The starting design was an 81-residue minibinder that lay with its β-strands against a carbon-nitrogen hydrolase from Paenibacillus sp. yr247. All structures here were computed, and every outcome reflects a prediction about the interface, with no affinity measured.

Target sequence: MPVFQTSIGKIGLLVCYDIFYPELARALTLQGVDIIVGISGSPKFEKDIFESIVKVRAMENTVWIVYTNLVGKEDETEYWGGGFIVGPGEKDKKIPGSPIVCKAPYEGECITIGEVDIRKIQEIRPYFPVLRDLTTRMYEQLADIHRKLT

Starting binder sequence: MSADEPVIFPGPRGQVVSITLLGGRIFVAQFQPGPPPETDEPNAEVQVDDGVSLDPEDEAELKRAAREAAREARREARRRR

Backbone model:
Amino acid sequence: MPVFQTSIGKIGLLVCYDIFYPELARALTLQGVDIIVGISGSPKFEKDIFESIVKVRAMENTVWIVYTNLVGKEDETEYWGGGFIVGPGEKDKKIPGSPIVCKAPYEGECITIGEVDIRKIQEIRPYFPVLRDLTTRMYEQLADIHRKLT
Amino acid sequence: MSADEPVIFPGPRGQVVSITLLGGRIFVAQFQPGPPPETDEPNAEVQVDDGVSLDPEDEAELKRAAREAAREARREARRRR
Repeated sequence: MPVFQTSIGKIGLLVCYDIFYPELARALTLQGVDIIVGISGSPKFEKDIFESIVKVRAMENTVWIVYTNLVGKEDETEYWGGGFIVGPGEKDKKIPGSPIVCKAPYEGECITIGEVDIRKIQEIRPYFPVLRDLTTRMYEQLADIHRKLT
Repeated sequence: MSADEPVIFPGPRGQVVSITLLGGRIFVAQFQPGPPPETDEPNAEVQVDDGVSLDPEDEAELKRAAREAAREARREARRRR
């Protein structure tokens, strides 16, 4: 899983199927990633699940996610476009959420520009301290369970 | 506002993500699968989120930079077949 240090923050990359693995997004987060870039070629029937999953990955890891897709048709496959930027959460909210900052249309080639401010991550994490409270024992138990099935 | 080196993530099938470091602004490009048109389209639709606060001159410059980065990423993908 590639990680890149930049002047706006640390960036991690997830490609297509990787987004279905909460463990991969968490591993990037534990390496100090501020922004996850998701690149996929998702057909229309996956639209609702991908929009939901990407928002959950941003919320549960308190990170920014920048997601892009293909648009248009290729043979029998139609892509939903709809790339978006989702933030780590909303300050001053009693109910947590990861807001969509901007979103590309579902059709047509497009360049969509939004703003990312990684300082929001540090503002949100005190209110959702799941990463602070995360323990190595949780991962050891998961690995033991998985090992017993194989 | 000063930009550092942009970070570009070209997808294998024509997806492009560019992280332009112009004060924390990021663009996402979505293209159809397959090779780009033979004639580079200079004017891919560029959409700036309403939450981005820029005066008109800075916004125009940002749009030009985003188009240029997207064109370069498409040319790079074309060279790879």

The binder's third and fourth strands formed backbone hydrogen bonds with the target segment from C110 to V116. Binder F9, V17, I19 and I26 covered a hydrophobic surface that included target F4, I8, I11, V37 and V66, while the fourth strand and the helix closed over target I111 and I113. At the margins, binder R13, R25 and R74 formed salt bridges with target E74, E115 and E109, respectively.

Trial 1 made the replacement V52P in a binder loop, and the modelled interface deteriorated. Valine had rested against target G114 and E115, whereas proline only grazed E115. Binder R25 gained contacts with target I113 and E115, but these did not compensate. The proline ring may have restricted the loop and kept it from settling against the target strand.

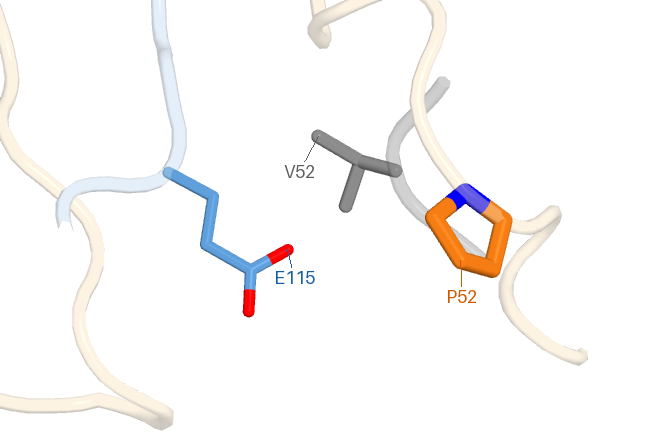
V52P beside target E115, with the old binder laid onto the new pose; in the close-ups, the old side chain is gray, the new one orange and target residues blue. The close-ups each come from a single predicted structure, whose polar contacts are dashed; some don't hold up in repeat predictions, and the text doesn't count them.

In trial 2, V46A in the binder's fourth strand also made the modelled interface deteriorate. Valine had lain against target I111 and I113, and with alanine no pose could be predicted with confidence. Alanine offers less hydrophobic surface and favors strands less than valine does, so either loss could have been responsible.

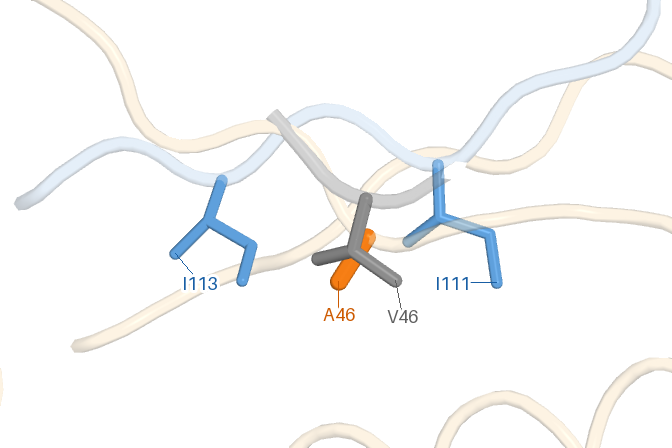
Close-up of V46A with target I111 and I113.

With Q15A in the binder's second strand, trial 3 left the modelled interface essentially unchanged. Glutamine had touched target I39, T68 and L70 and formed a hydrogen bond with the backbone of S40. Alanine kept only a marginal contact with L70, which suggested that the glutamine contributed little on balance.

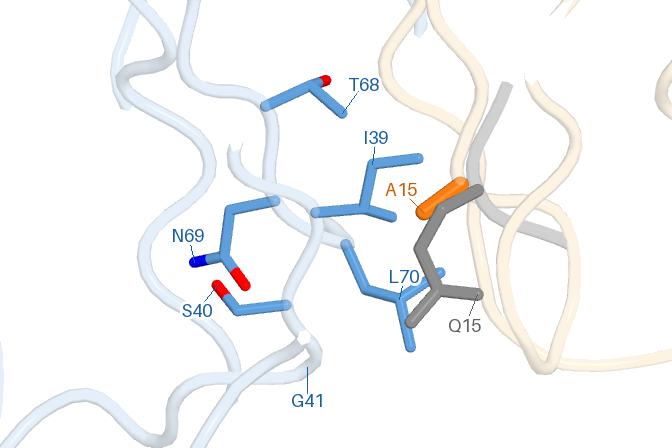
Q15A shown with target I39, S40, G41, T68, N69 and L70.

Trial 4 introduced A29P into the binder's third strand, and the modelled interface deteriorated. The alanine backbone had formed a hydrogen bond with target T68, while the proline variant had no reliable pose. Proline lacks an amide hydrogen and fits poorly within a strand, so it probably disrupted the backbone geometry needed here.

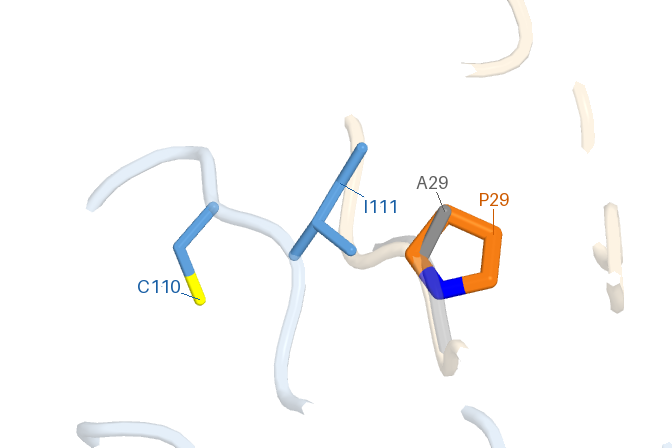
Close-up of A29P with target C110 and I111.

The modelled interface held steady in trial 5, with Q15L. Leucine gave up the glutamine's hydrogen bond and lay against target I39, S40, N69 and L70. Elsewhere, binder R13 lost contact with target L70, and binder V17 with target V37. Polar, small and hydrophobic side chains had now all served about equally at binder position 15.

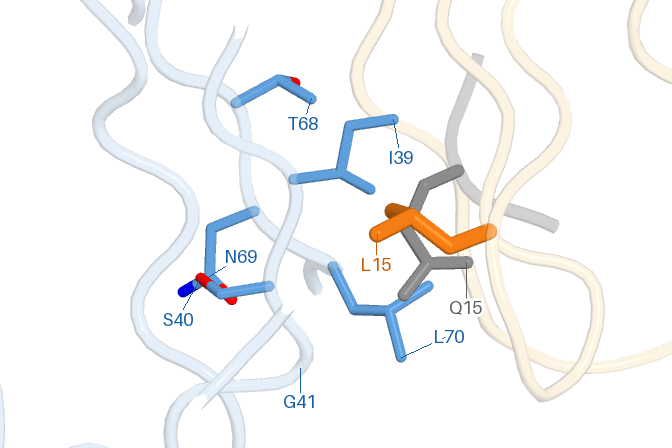
Q15L shown with target I39, S40, G41, T68, N69 and L70.

Trial 6 placed A44V in the loop leading into the binder's fourth strand, and the modelled interface improved. Valine met target I111, as alanine had, and binder V52 lost its contact with target E115. The larger, branched side chain may have covered the isoleucine more fully or favored an extended backbone just ahead of the strand. This variant became the best design so far, and V44 was carried forward.

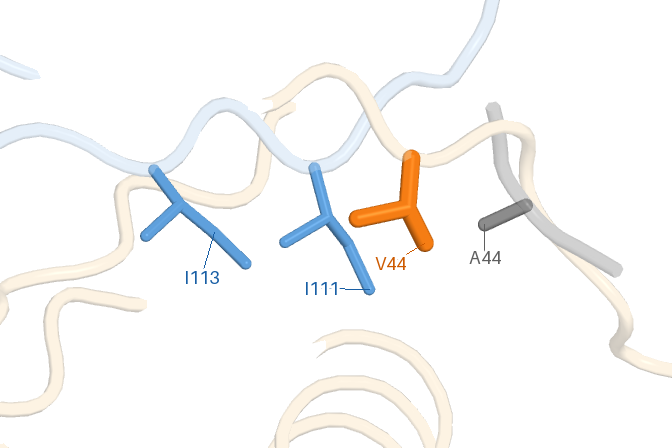
A44V beside target I111 and I113, with the old binder laid onto the new pose.

After the loop replacement G34L in trial 7, the modelled interface deteriorated. Neither glycine nor leucine made a consistent contact with the target. Binder V52 regained target E115, but binder R13 lost its hydrogen bond to target Y79, and binder Q15 and A66 lost contact with target S40 and I113, respectively. The effect seemed indirect, perhaps because the loop relied on a backbone conformation that glycine adopts more easily.

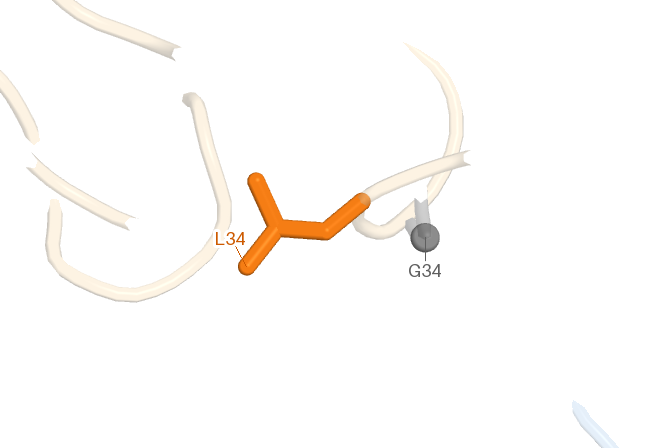
Close-up of G34L, with no target residue near enough to be drawn.

Trial 8 made the replacement Q30I in the binder's third strand, and the modelled interface improved greatly. Glutamine had lain against target V71, G81 and C110, hydrogen bonding to the backbone of G82, P105 and G108 and pairing its own backbone with C110. Isoleucine sat in a different place, among target V66, T68, G83, F84 and I85, and paired with T112.

The pose had shifted, with the third strand sliding by two residues along the target. Binder I30 took the place of V28, which moved into the former site of I26. Binder I26 in turn left target V66, reached I118 and paired with the backbone of V116. Binder Q32 inherited the site that Q30 had left, so those polar interactions survived. Binder F27 gained target E115, while binder Q15 and I19 lost target S40 and I11, respectively.

The likely advantage was that the new register set an additional branched hydrophobic side chain against the target's sheet while keeping a glutamine among its loops. The design carrying A44V and Q30I became the best design so far.

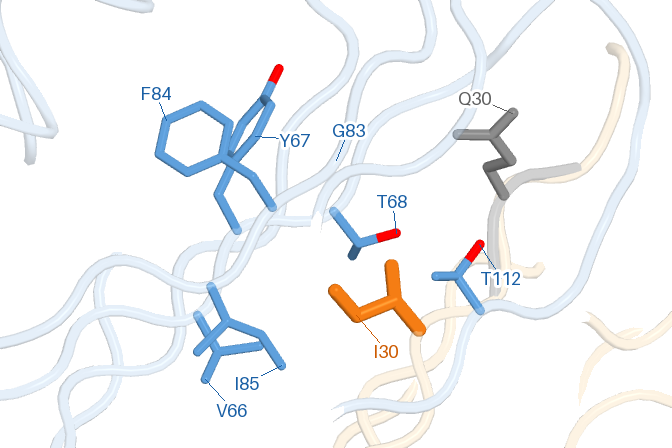
Q30I with target V66, Y67, T68, G83, F84, I85 and T112, the old binder laid onto the new pose.

V52I, the loop replacement in trial 9, made no appreciable difference to the modelled interface. Isoleucine kept valine's contact with target G114 and also reached E115, while binder D49 lost contact with target C102. The position apparently accepted either branched side chain, although it had not accommodated proline.

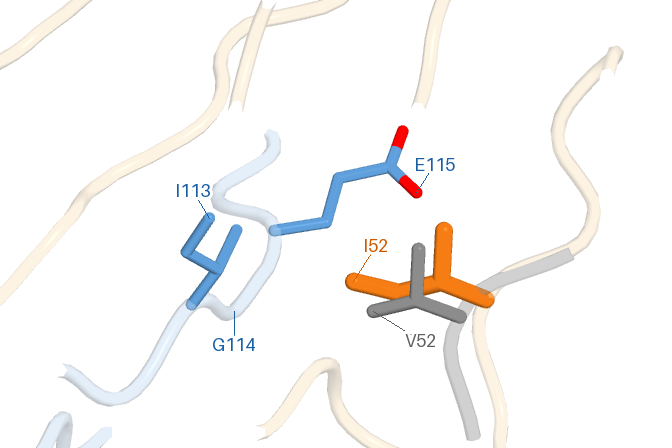
Close-up of V52I with target I113, G114 and E115.

In trial 10, Q47Y in the binder's fourth strand left the modelled interface much as it was. Tyrosine preserved the backbone hydrogen bonds to target I111 and I113 and added contacts with P105 and C110. The main contribution of this position probably came from its backbone, which both residues supplied.

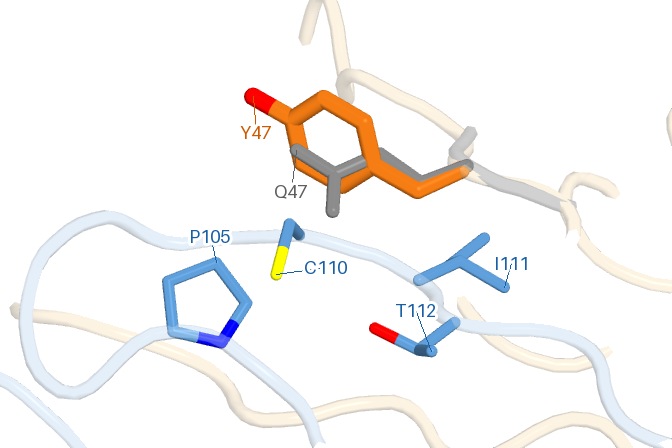
Q47Y shown with target P105, C110, I111 and T112.

Trial 11 put G11Y in the binder's first strand, and the modelled interface stayed level. Glycine had scarcely reached target I39, whereas tyrosine lay against target V15, C16 and I39. Binder Q15 also gained target N69. There was room for an aromatic ring, but the contacts did not explain why filling that room brought no benefit.

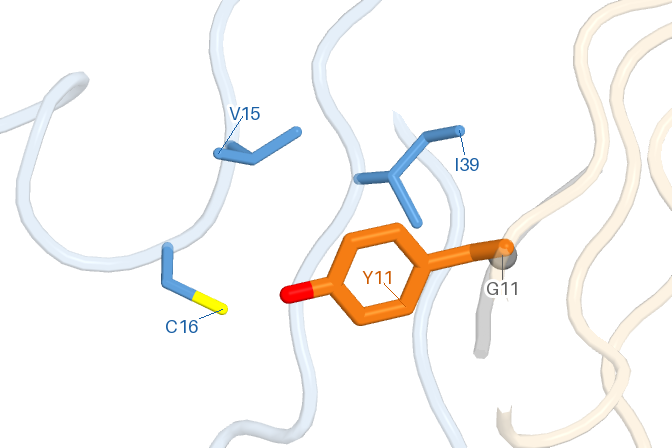
Close-up of G11Y with target V15, C16 and I39.

The modelled interface was also largely unaffected by L21N, made in the binder's second strand in trial 12. Leucine had rested on target I8, which the polar asparagine only brushed. The loss may have mattered little because binder I19 and I26 also covered that isoleucine.

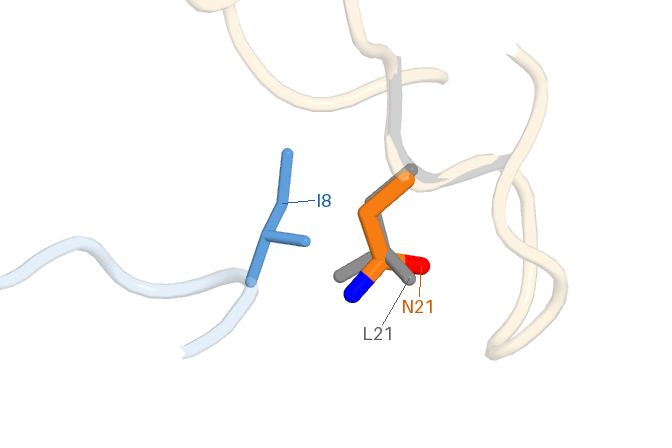
L21N shown beside target I8.

With F27M in the binder's third strand, trial 13 produced no clear change in the modelled interface. Methionine lay against target E115 as phenylalanine had, and binder F31 gained a contact with target C110. A flexible nonpolar chain seemed to serve as well as a ring beside this glutamate.

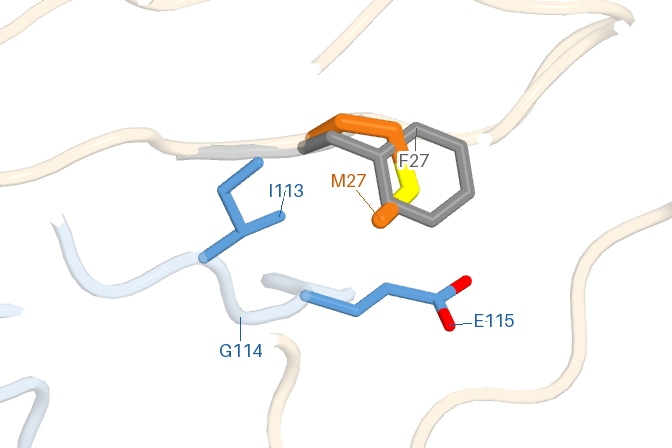
Close-up of F27M with target I113, G114 and E115.

Trial 14 introduced P35L into the loop after the binder's third strand, and the modelled interface remained about the same. Proline had only skimmed target V71 and K73. Leucine formed backbone hydrogen bonds with both and lay against target L70, E74 and Y79, while binder Q32 lost its hydrogen bond to the backbone of target G83. That loss, or the greater flexibility of a loop without this proline, may have offset the gains.

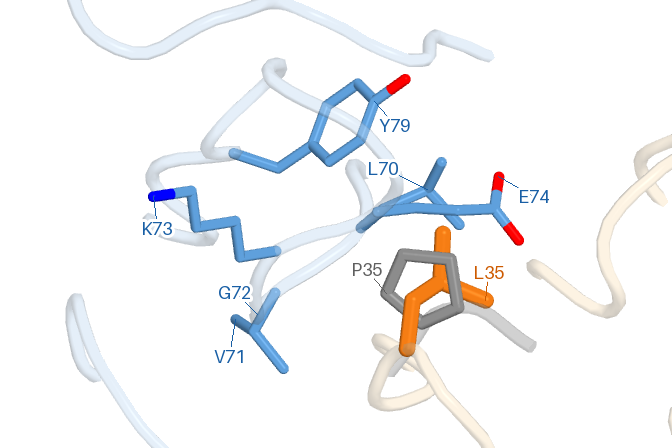
P35L shown with target L70, V71, G72, K73, E74 and Y79.

In trial 15, V46I in the binder's fourth strand neither improved the modelled interface nor made it deteriorate. Isoleucine met the same target residues as valine, I111 and I113. Taken with the earlier alanine result, this suggested that the site needed a branched hydrophobic side chain and that valine was already large enough.

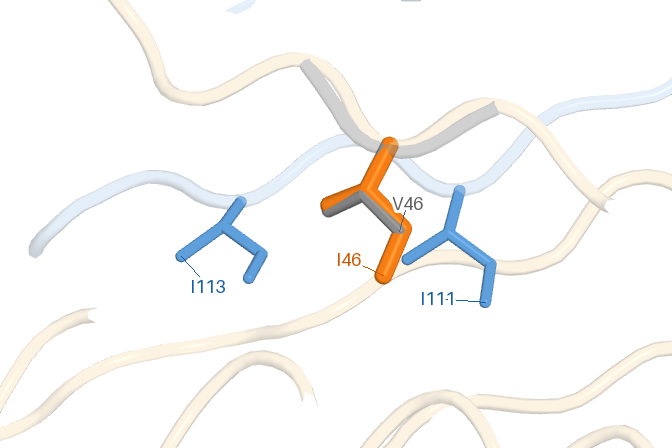
Close-up of V46I with target I111 and I113.

The replacement R74W in the binder's helix, tested in trial 16, left the modelled interface roughly unchanged. The salt bridge to target E109 gave way to a slight touch from tryptophan, and the backbone of binder N43 formed a hydrogen bond with that glutamate. Binder I30 lost target I85, and binder Q32 lost its hydrogen bond to target G83. The salt bridge appeared dispensable, possibly because E109 found another partner.

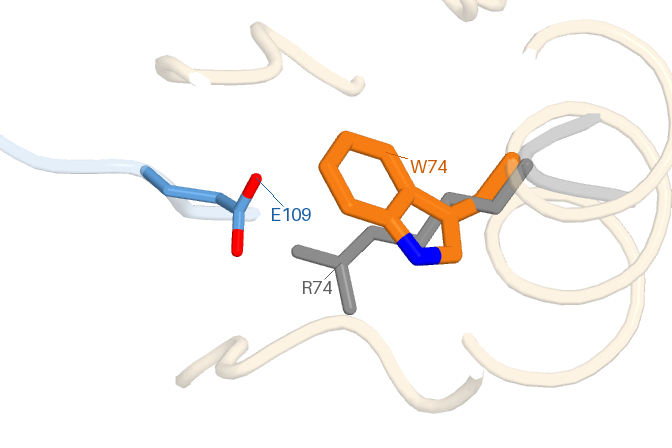
R74W shown beside target E109.

Trial 17 placed I19K in the binder's second strand, and the modelled interface deteriorated. Lysine kept isoleucine's contacts with target I8 and I35 and added I11. Binder F27, A29 and L62 gained target I113, while binder A66 lost target I111. Despite the added contacts, the lysine brought a charge among isoleucines with no acidic partner, and the cost of shielding it from water was the likely cause.

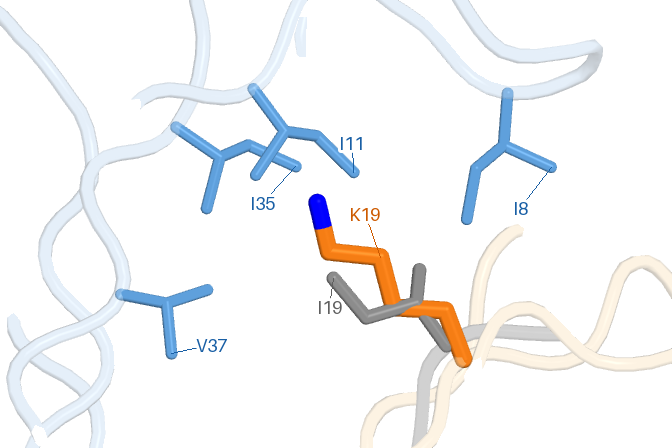
Close-up of I19K with target I8, I11, I35 and V37.

The best design overall was the one from trial 8, carrying A44V and Q30I. Its interface was predicted with confidence and was greatly improved over that of the starting design.

Final binder sequence: MSADEPVIFPGPRGQVVSITLLGGRIFVAIFQPGPPPETDEPNVEVQVDDGVSLDPEDEAELKRAAREAAREARREARRRR

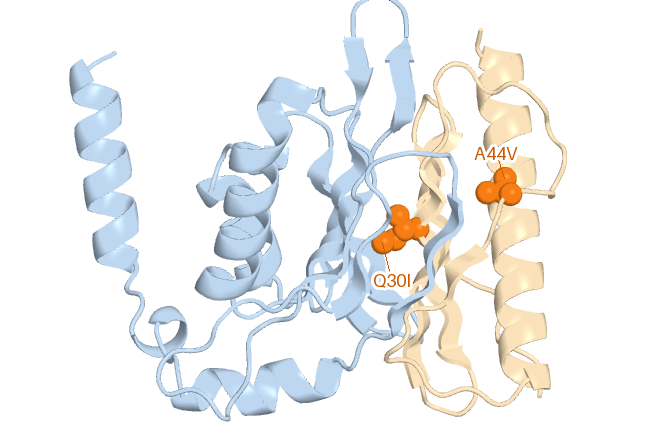
The whole final complex, with the target in pale blue, the binder in pale orange and the side chains that differ from the start as orange spheres.

The predictions favored a binder that paired its strands with the target's C110 to V116 segment and laid branched hydrophobic side chains on both sides of it. On one side, binder I26, V28 and I30 ran across target I118, V116, I85 and V66, with the isoleucine at position 30 bringing the largest gain. Binder Q32 ended that row with hydrogen bonds to the backbone of the target's loops. On the other side, target I111 and I113 were best covered with valine at binder position 44 and valine or isoleucine at 46. Binder position 19 did better with isoleucine than with lysine against target I8 and I35. Binder F9 and V17 extended this hydrophobic cover, though neither was varied.

Binder positions 11, 15, 21, 27, 35, 47 and 74 tolerated the replacements tried, and extra contacts there brought no predicted gain. The predictions argued against a charge at binder position 19, a side chain as small as alanine at 46 and proline at 52. In the original strand register, they also disfavored proline at 29 and leucine in place of the loop glycine at 34.